# Fitting a helical minibinder to a Caballeronia lysozyme

This site asks one small protein to complement two kinds of surface. Helices rich in aspartate and glutamate lie alongside nonpolar patches of leucine, valine, methionine and proline. Covering nonpolar groups is generally favorable, while taking water away from a charged group is costly unless a partner replaces it.

The target is a lysozyme from an unclassified Caballeronia, possibly a single domain of it: MSLLDAVLALFKPKQQGGGYQPSPTPEPLPPPPAPAVSLSTRLPTMTPHNEMVLVDELRRDEGVRYTRYLDSKGIPTTGVGHNLLAKPLPAGWTYPLSDSQVDQLLEDDLDDVYVDLDRNLSWWRALDDVRQRVIANMCFNMGIGRLLGFTNMLAAARSANYSTAAAEMLDSKWARDDVGIGTAAKPGRALRLANMMRDGK

The starting binder has 73 residues and three helices: MRFMEYKKRYAMRRIKKLKKKVEKAKSYEEIEEFARELLNFAKLLSKADPEAVKDYIEYAEKILKILQEEKNQ

The predicted pose of the binder on its target:
């Protein structure tokens, strides 16, 4: 019996037909599950609304592809920026991917981002919605290892020094070489995210 | 709008995955956590498609009500 079955059974009616039945000896409630040694390993994701905005942004920033391709660094990629070297497709999947398969890859990749951020940057959930999306977008793009290398940016963001954090984002190989800064009239991904970090908008 | 279609698919996928997490949870704390998140996604999608999520909302609210009553005893 699953734990959920035990919870639902607490209020399940005992009616067994149309007639009165004498109550049997009451069955004891199932015991509560043994407490885990640690109950803190499950951290909530960002709000559902904020995640839907992040999904919009990632679909725009990464594009949506239904076949395998090589990204600008030669990494085999599909879906919404899904790195096929890091996570091969599930068995039996063929190209072109369906919309549902693209959505599954993105959801699973975002779950990995949230786990990595919770494990390494637990304070990130204290940020406002906009700056949560900046951090998640950066982690999605470069991975947790490279994100942790932004030592001055992360320290500034943690301290709410958002102008400094934005400047540190732009003063990076990632901004210049990987995703691009662009111009004020046509901002690249790095400038857009830096403006979001600076302004909270 | 077009963004509504993929957001509906994504949100529904989240809801279904959370329901599986509730079913497989190993503690009352996890059941509560996953059921609350399920309810939050279902309420968001309910603004666009209430019939798609009606049963999910009832499911999650039922669980959370039971857990609250257990705490009050």
């Amino acid at each position: 019996m699953s734990l959920l079955d035990a919870v639902l059974a607490l209020f399940k009616p005992k009616q067994q037909g149309g007639g009165y039945q004498p109550s049997p000896t009451p069955e004891p409630l199932p015991p509560p599950p043994a407490p885990a040694v640690s109950l803190s390993t499950r951290l909530p994701t960002m709000t559902p609304h904020n995640e839907m905005v992040l999904v919009d942004e990632l679909r725009r920033d990464e594009g949506v592809r239904y076949t395998r391709y090589l990204d600008s660094k030669g990494i085999p990629t599909t879906g919404v920026g899904h790195n096929l070297l890091a996570k091969p497709l599930p068995a039996g999947w063929t190209y072109p991917l369906s919309d549902s398969q693209v959505d599954q890859l993105l959801e699973d990749d975002l779950d990995d981002v949230y786990v990595d951020l919770d494990r390494n940057l637990s304070w990130w959930r204290a940020l406002d919605d906009v700056r949560q999306r900046v951090i998640a977008n950066m982690c999605f793009n470069m991975g947790i290892g490279r994100l942790l290398g932004f030592t001055n940016m992360l320290a500034a963001a943690r301290s709410a020094n958002y102008s400094t954090a934005a400047a540190e984002m732009l003063d990076s190989k990632w901004a210049r070489d990987d995703v691009g800064i662009g111009t004020a009239a046509k901002p690249g991904r790095a400038l857009r995210l830096a403006n979001m970090m600076r302004d909270g908008k | 709008m077009r963004f509504m279609e993929y957001k509906k698919r994504y949100a529904m996928r989240r809801i279904k995955k959370l329901k599986k997490k509730v079913e497989k949870a190993k503690s009352y704390e996890e059941i509560e956590e996953f059921a609350r998140e399920l309810l939050n996604f279902a309420k968001l999608l309910s603004k666009a498609d209430p019939e798609a999520v009606k049963d999910y909302i009832e499911y999650a609210e039922k669980i959370l009500k039971i857990l609250q009553e257990e705490k009050n005893q």

All structures and effects on binding described here are computed, not measured. Each mutant is made from the running best, initially the starting binder, and compared with it.

## Helix 1 and the acidic face

The first mutant combines Arg14Asn in helix 1 with Ile63Trp in helix 3, and it ranks far lower. In the starting binder, Arg14 forms salt bridges with target Glu51, Glu107 and Asp111, while Ile63 rests against target Leu4. The mutant cannot be placed reliably on the target. Lost charge pairing and crowding by tryptophan are both plausible causes, and neither change is kept.

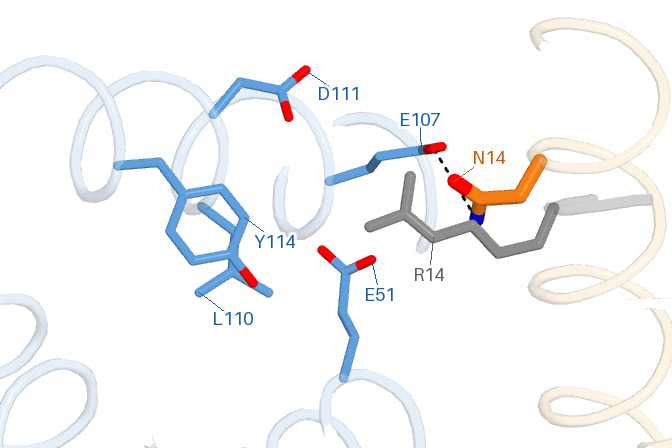
Arg14Asn, with the old side chain in gray, the new one in orange and target residues, including Glu51, Glu107 and Asp111, in blue. These views use one predicted model apiece and draw its polar contacts as dashes; some don't hold up in repeat predictions, and the text doesn't count them.

Arg9Ile, in helix 1, is predicted to be very damaging. Binder Arg9 lies near the like charge of target Arg59, but it also touches Asp99 and pairs with Asp103. With isoleucine, no dependable binding arrangement emerges, suggesting that a short, branched hydrocarbon is a poor partner for these carboxylates.

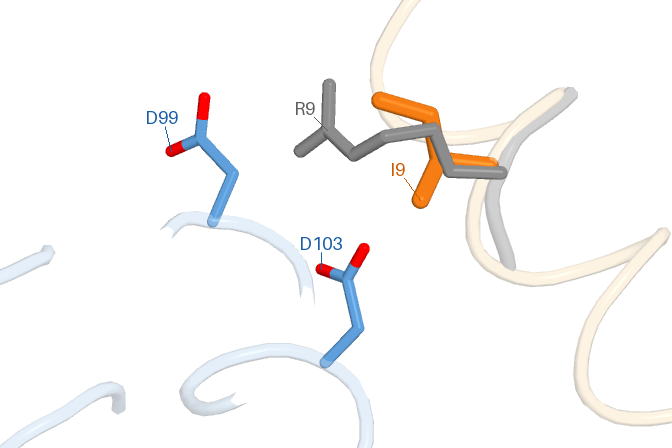
Arg9Ile, laid onto the earlier design's pose, beside target Asp99 and Asp103.

## The Met52 helix and the nonpolar patches

Lys7Gln and Lys71Phe together are predicted to be advantageous. In helix 1, binder position 7 trades a salt bridge with target Asp56 for a hydrogen bond to the backbone of Met52, a residue it still touches. In helix 3, Lys71 has no lasting partner, whereas Phe71 reaches target Pro32 and Leu39, nonpolar loop residues that suit a ring. Binder Met1 and Phe3 also gain contacts with target His49 and Met52, respectively. Either change could be responsible, and both enter the running best.

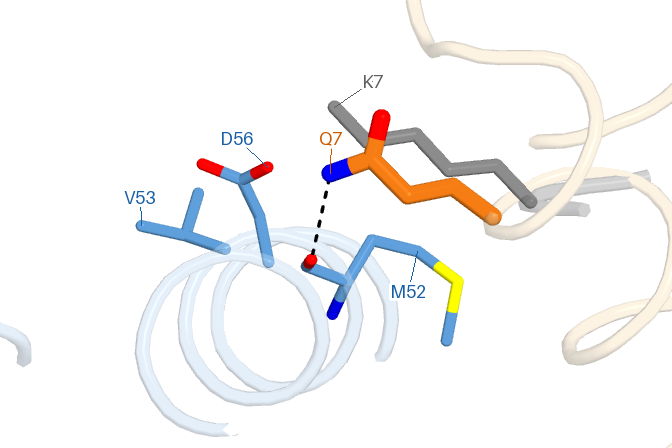
Lys7Gln with target Met52, Val53 and Asp56.

With Lys62Trp in helix 3, the design is predicted to bind much worse. Both side chains lie against target Leu8 and Phe11, so the indole finds no new partner. Binder Leu67 loses target Val7 and Phe71 loses target Leu39, although Glu32 picks up target Ser40. The bulky ring may shift the seating of helix 3.

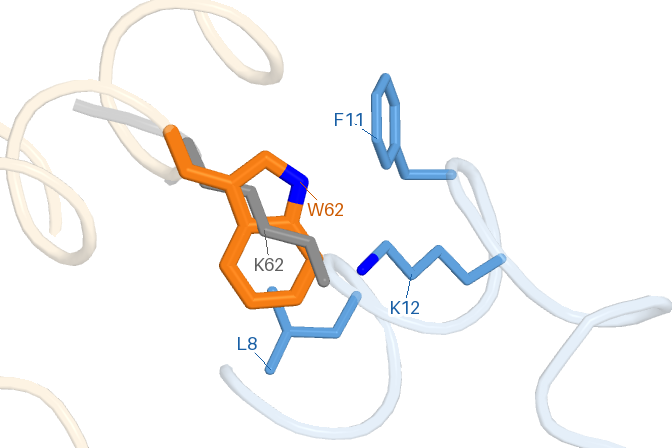
Lys62Trp with target Leu8, Phe11 and Lys12.

Asn40Gln, in helix 2, is predicted to be tolerated, with no clear gain. The longer amide meets target Pro48 just as the shorter one does. Binder Glu33 loses a salt bridge to target Arg42, and Phe71 leaves target Leu39, at no evident cost. Asn40 stays.

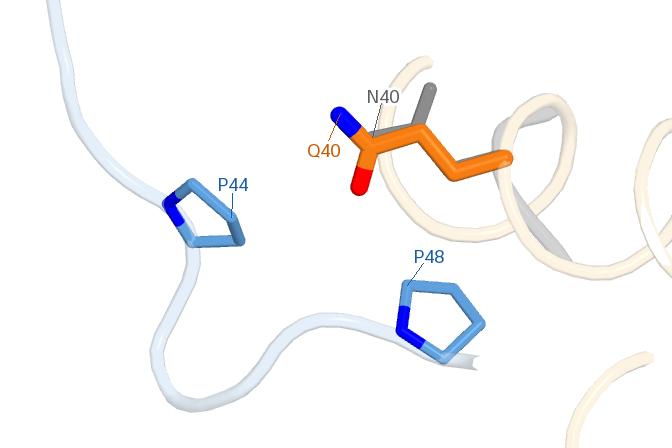
Asn40Gln with target Pro44 and Pro48.

Tyr6Glu is expected to reduce affinity sharply. From helix 1, binder Tyr6 hydrogen-bonds to target Asp56 and lies against both it and Arg59. Glutamate still touches Arg59, but it puts a negative charge beside Asp56. Exchanging a hydrogen bond for repulsion probably accounts for the drop.

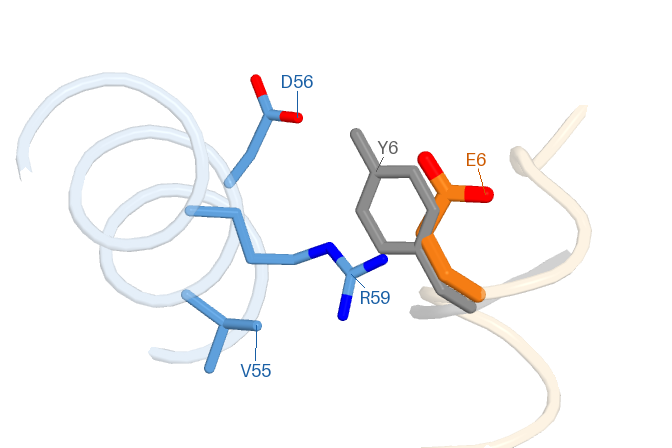
Tyr6Glu with target Val55, Asp56 and Arg59.

Phe3Met, in the binder's N-terminal loop, ranks higher and becomes the running best. Phenylalanine touches target His49 and Met52, while methionine touches only Met52. Binder Arg13 also moves its hydrogen bond from target Ser100 to Gln104. A flexible chain may fit Met52 more comfortably, but the contacts do not clearly explain the gain.

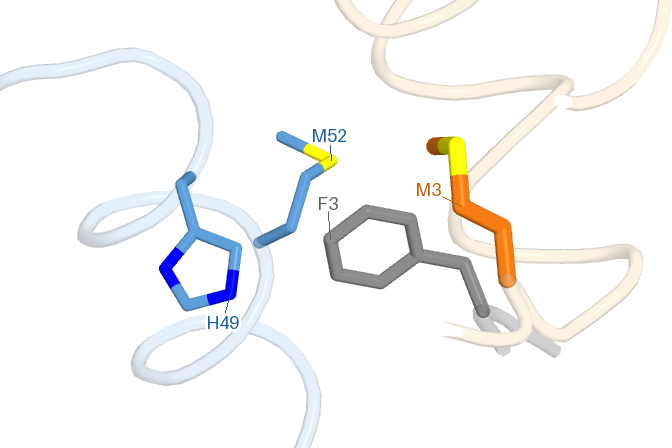
Phe3Met with target His49 and Met52.

## The central helices and the Leu39 loop

The helix 1 mutant Arg13Trp is far inferior by the score. Binder Arg13 runs along target Asp103, hydrogen-bonds to Gln104 and forms a salt bridge with Glu107. The tryptophan version yields no trustworthy complex. A large, rigid ring may be hard to house on this polar surface, so the result need not mean that arginine itself is required.

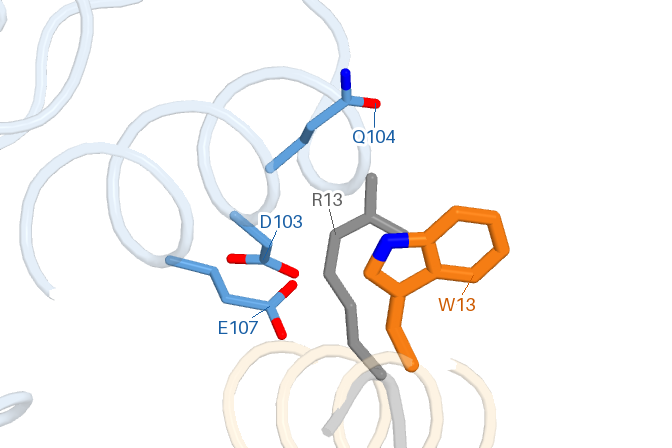
Arg13Trp, laid onto the earlier design's pose, beside target Asp103, Gln104 and Glu107.

Glu32Tyr, in helix 2, leaves the ranking about where it is. Either side chain contacts target Leu39, and binder Arg13 switches its hydrogen bond back to target Ser100. The ring apparently adds little against this loop, and it is not adopted.

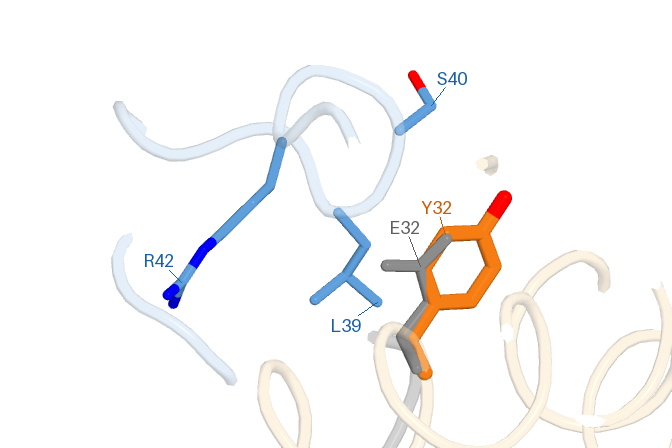
Glu32Tyr with target Leu39, Ser40 and Arg42.

Ala11Phe, in helix 1, is predicted to bind worse. Alanine only grazes target Met52, and phenylalanine makes fuller contact. However, binder Gln7 loses its hydrogen bond to that residue's backbone, Tyr10 loses its contact with it, and Met1 leaves target His49. Despite new contacts from binder Phe41 and Asn72, the ring seems to cost more by displacing neighbors than it contributes.

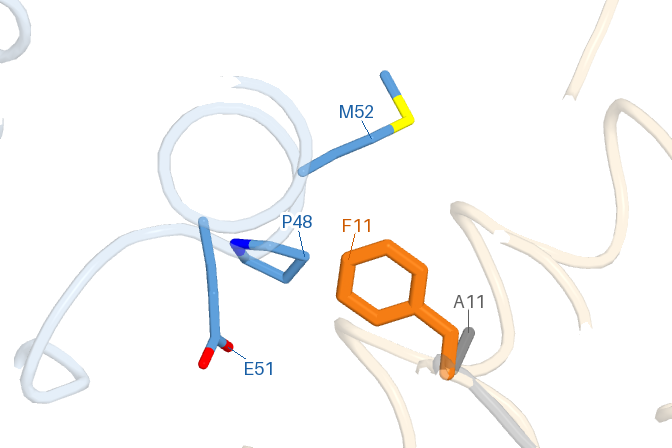
Ala11Phe with target Pro48, Glu51 and Met52.

The pair Tyr10Leu and Asn40His ranks about level with the running best. In helix 1, Leu10 retains target Glu51, Met52, Val55 and Glu107, but gives up Leu106 and the hydrogen bond to Glu51. Binder His40 sits against target Pro48, as asparagine does. This hints that the tyrosine hydroxyl is dispensable, though the two changes could offset each other. Neither is carried forward.

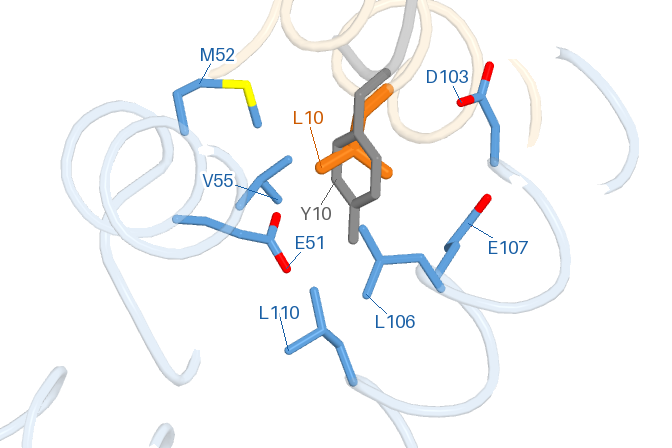
Tyr10Leu among target Glu51, Met52, Val55, Leu106 and Glu107.

Tyr10Phe is expected to enhance affinity, and it joins the running best. The hydrogen bond to target Glu51 disappears, yet the ring keeps its contacts with Glu51, Met52, Val55, Leu106 and Glu107 and adds Leu110. The likely reading is a largely nonpolar pocket with an acidic rim, where a hydroxyl does not repay the cost of leaving water. Phenylalanine also reaches target leucines that the smaller Leu10 misses.

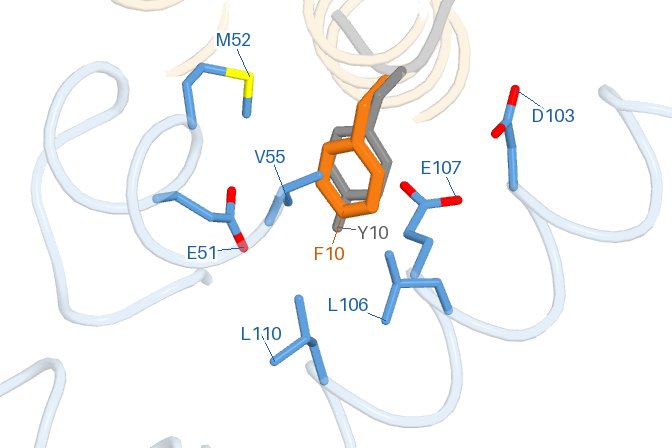
Tyr10Phe among target Glu51, Met52, Val55, Leu106 and Leu110.

## Outside the contact surface

Ala52Asn, in binder helix 3, is predicted to bind about as well as the running best. Neither side chain engages the target in a sustained way, so the amide presumably has nothing to add. Alanine is retained.

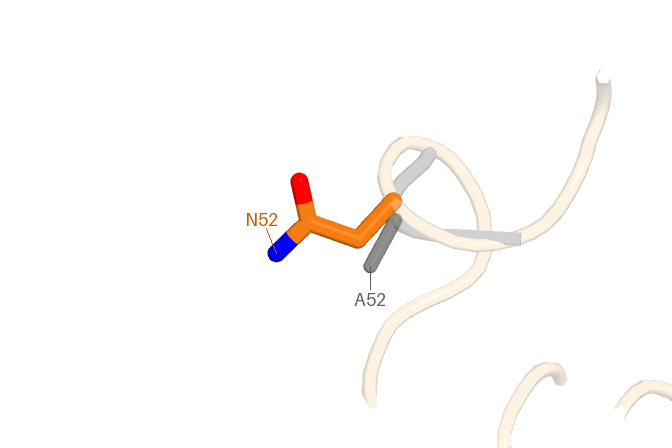
Ala52Asn, with no target residue close enough to draw.

Combining Ser46Lys in helix 2 with Leu64Ala in helix 3 is neither superior nor inferior by the score. Both positions lack a stable target partner before and after. Elsewhere, binder Tyr28 and Phe71 gain contacts with target Pro32 and Leu29, while binder Arg14 and Lys62 lose some packing. These shifts may cancel, and the pair is set aside.

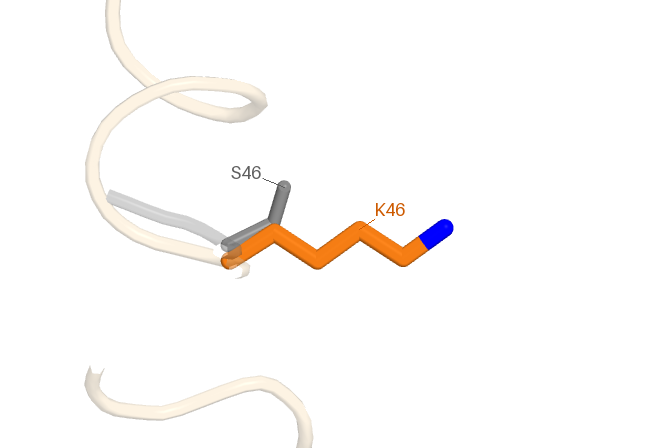
Ser46Lys, with no target residue near enough to show.

## The acidic face and the periphery

Arg14Lys with Lys21Glu, both in helix 1, is predicted to be severely damaging. Lysine at position 14 keeps the salt bridge to target Glu51 but loses those to Glu107 and Asp111. Binder position 21 gives up only a glancing contact with target Arg42. Arginine's broad guanidinium group probably spans the carboxylates as lysine cannot, although the charge reversal at 21 may also hurt near an acidic surface.

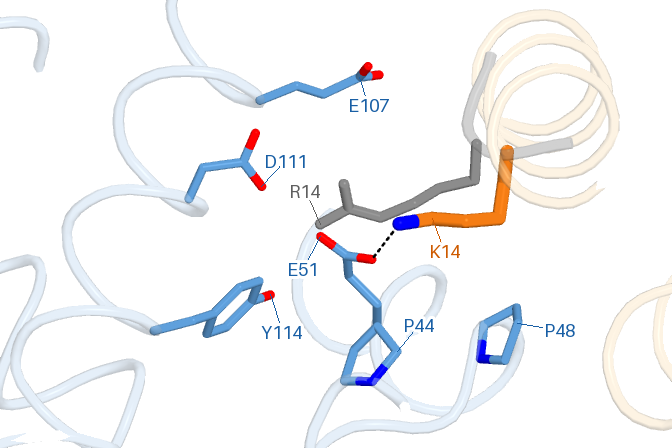
Arg14Lys with target Glu51, Glu107, Asp111 and their neighbors.

Ser46Lys alone is expected to leave affinity essentially unchanged. The lysine again finds no steady partner, though binder Tyr28 gains target Pro32. Extra positive charge seems of little use at this position, and Ser46 remains.

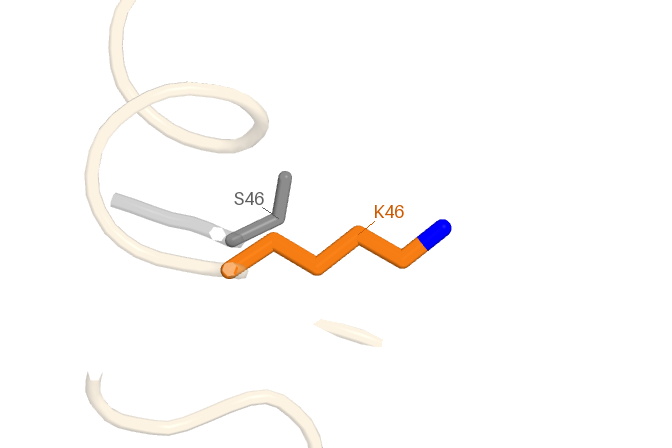
Ser46Lys as a single change, with no target residue in drawing range.

Arg13Asn is predicted to be tolerated, ranking about the same. The short amide only brushes target Asp103 and Glu107, giving up the salt bridge to Glu107 and the hydrogen bond to Gln104. Binder Tyr28 again gains target Pro32. Arginine's contacts thus appear to bring little net benefit, which points to bulk or nonpolar character as the trouble with tryptophan. The running best keeps Arg13.

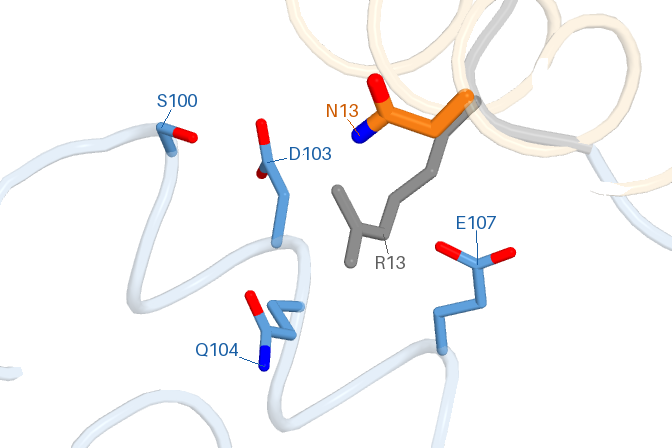
Arg13Asn with target Ser100, Asp103, Gln104 and Glu107.

A mutant carrying Asn40Gln and Glu70Gln ranks on a par with the running best. Binder Gln40 stays against target Pro48. In helix 3, Glu70 merely skims target Leu10 and Leu29, whereas glutamine settles onto Leu10. A neutral amide may suit that leucine, but no overall gain follows, and neither change is kept.

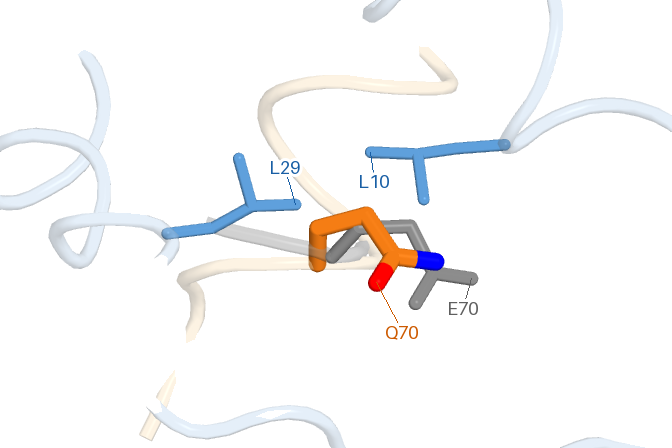
Glu70Gln with target Leu10 and Leu29.

## The whole interface

The overall best design carries Phe3Met, Lys7Gln, Tyr10Phe and Lys71Phe. It ranks far higher than the start, and its interface is predicted with confidence.

Its sequence is: MRMMEYQKRFAMRRIKKLKKKVEKAKSYEEIEEFARELLNFAKLLSKADPEAVKDYIEYAEKILKILQEEFNQ

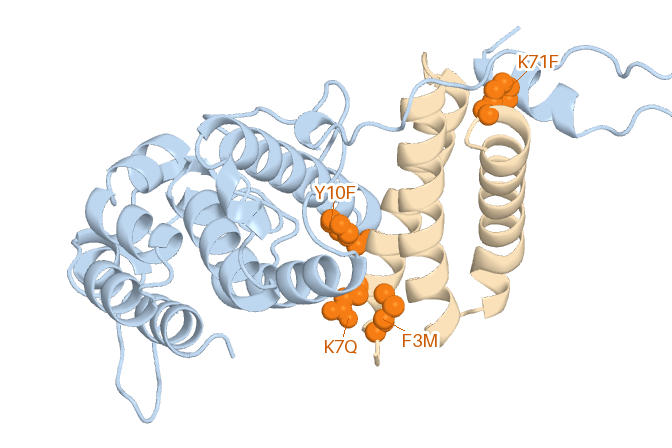
The whole final complex, with the target in pale blue, the binder in pale orange and side chains that differ from the start as orange spheres.

The predictions favor a binder whose first helix sets a nonpolar ring among well-placed polar groups. Phenylalanine is the best residue tried at position 10, in the pocket formed by target Met52, Val55, Leu106 and Leu110. Around it, they favor Tyr6 as a hydrogen-bond donor to target Asp56, and Arg9 opposite target Asp99 and Asp103. Arginine also appears preferred at 14, bridging target Glu51, Glu107 and Asp111, although that position is only ever changed alongside another.

Near target Met52, methionine at binder position 3 and a small residue at 11 are favored over phenylalanine. Gln7, bonded to the target backbone, and Phe71, against target Pro32 and Pro33, are supported as a pair. Binder Tyr28, Ile31, Ile63, Ile66 and Leu67 cover the target's nonpolar N-terminal helix in the model, though none is tested alone. Binder positions 32, 40, 46, 52, 64 and 70 accept the changes tried without clear benefit, and 13 accepts a smaller polar residue.

The predictions argue against a negative charge beside target Asp56, isoleucine in place of binder Arg9, and bulky rings at binder positions 11, 13 and 62. At this site, a new contact is best judged together with the neighboring contacts it may disturb.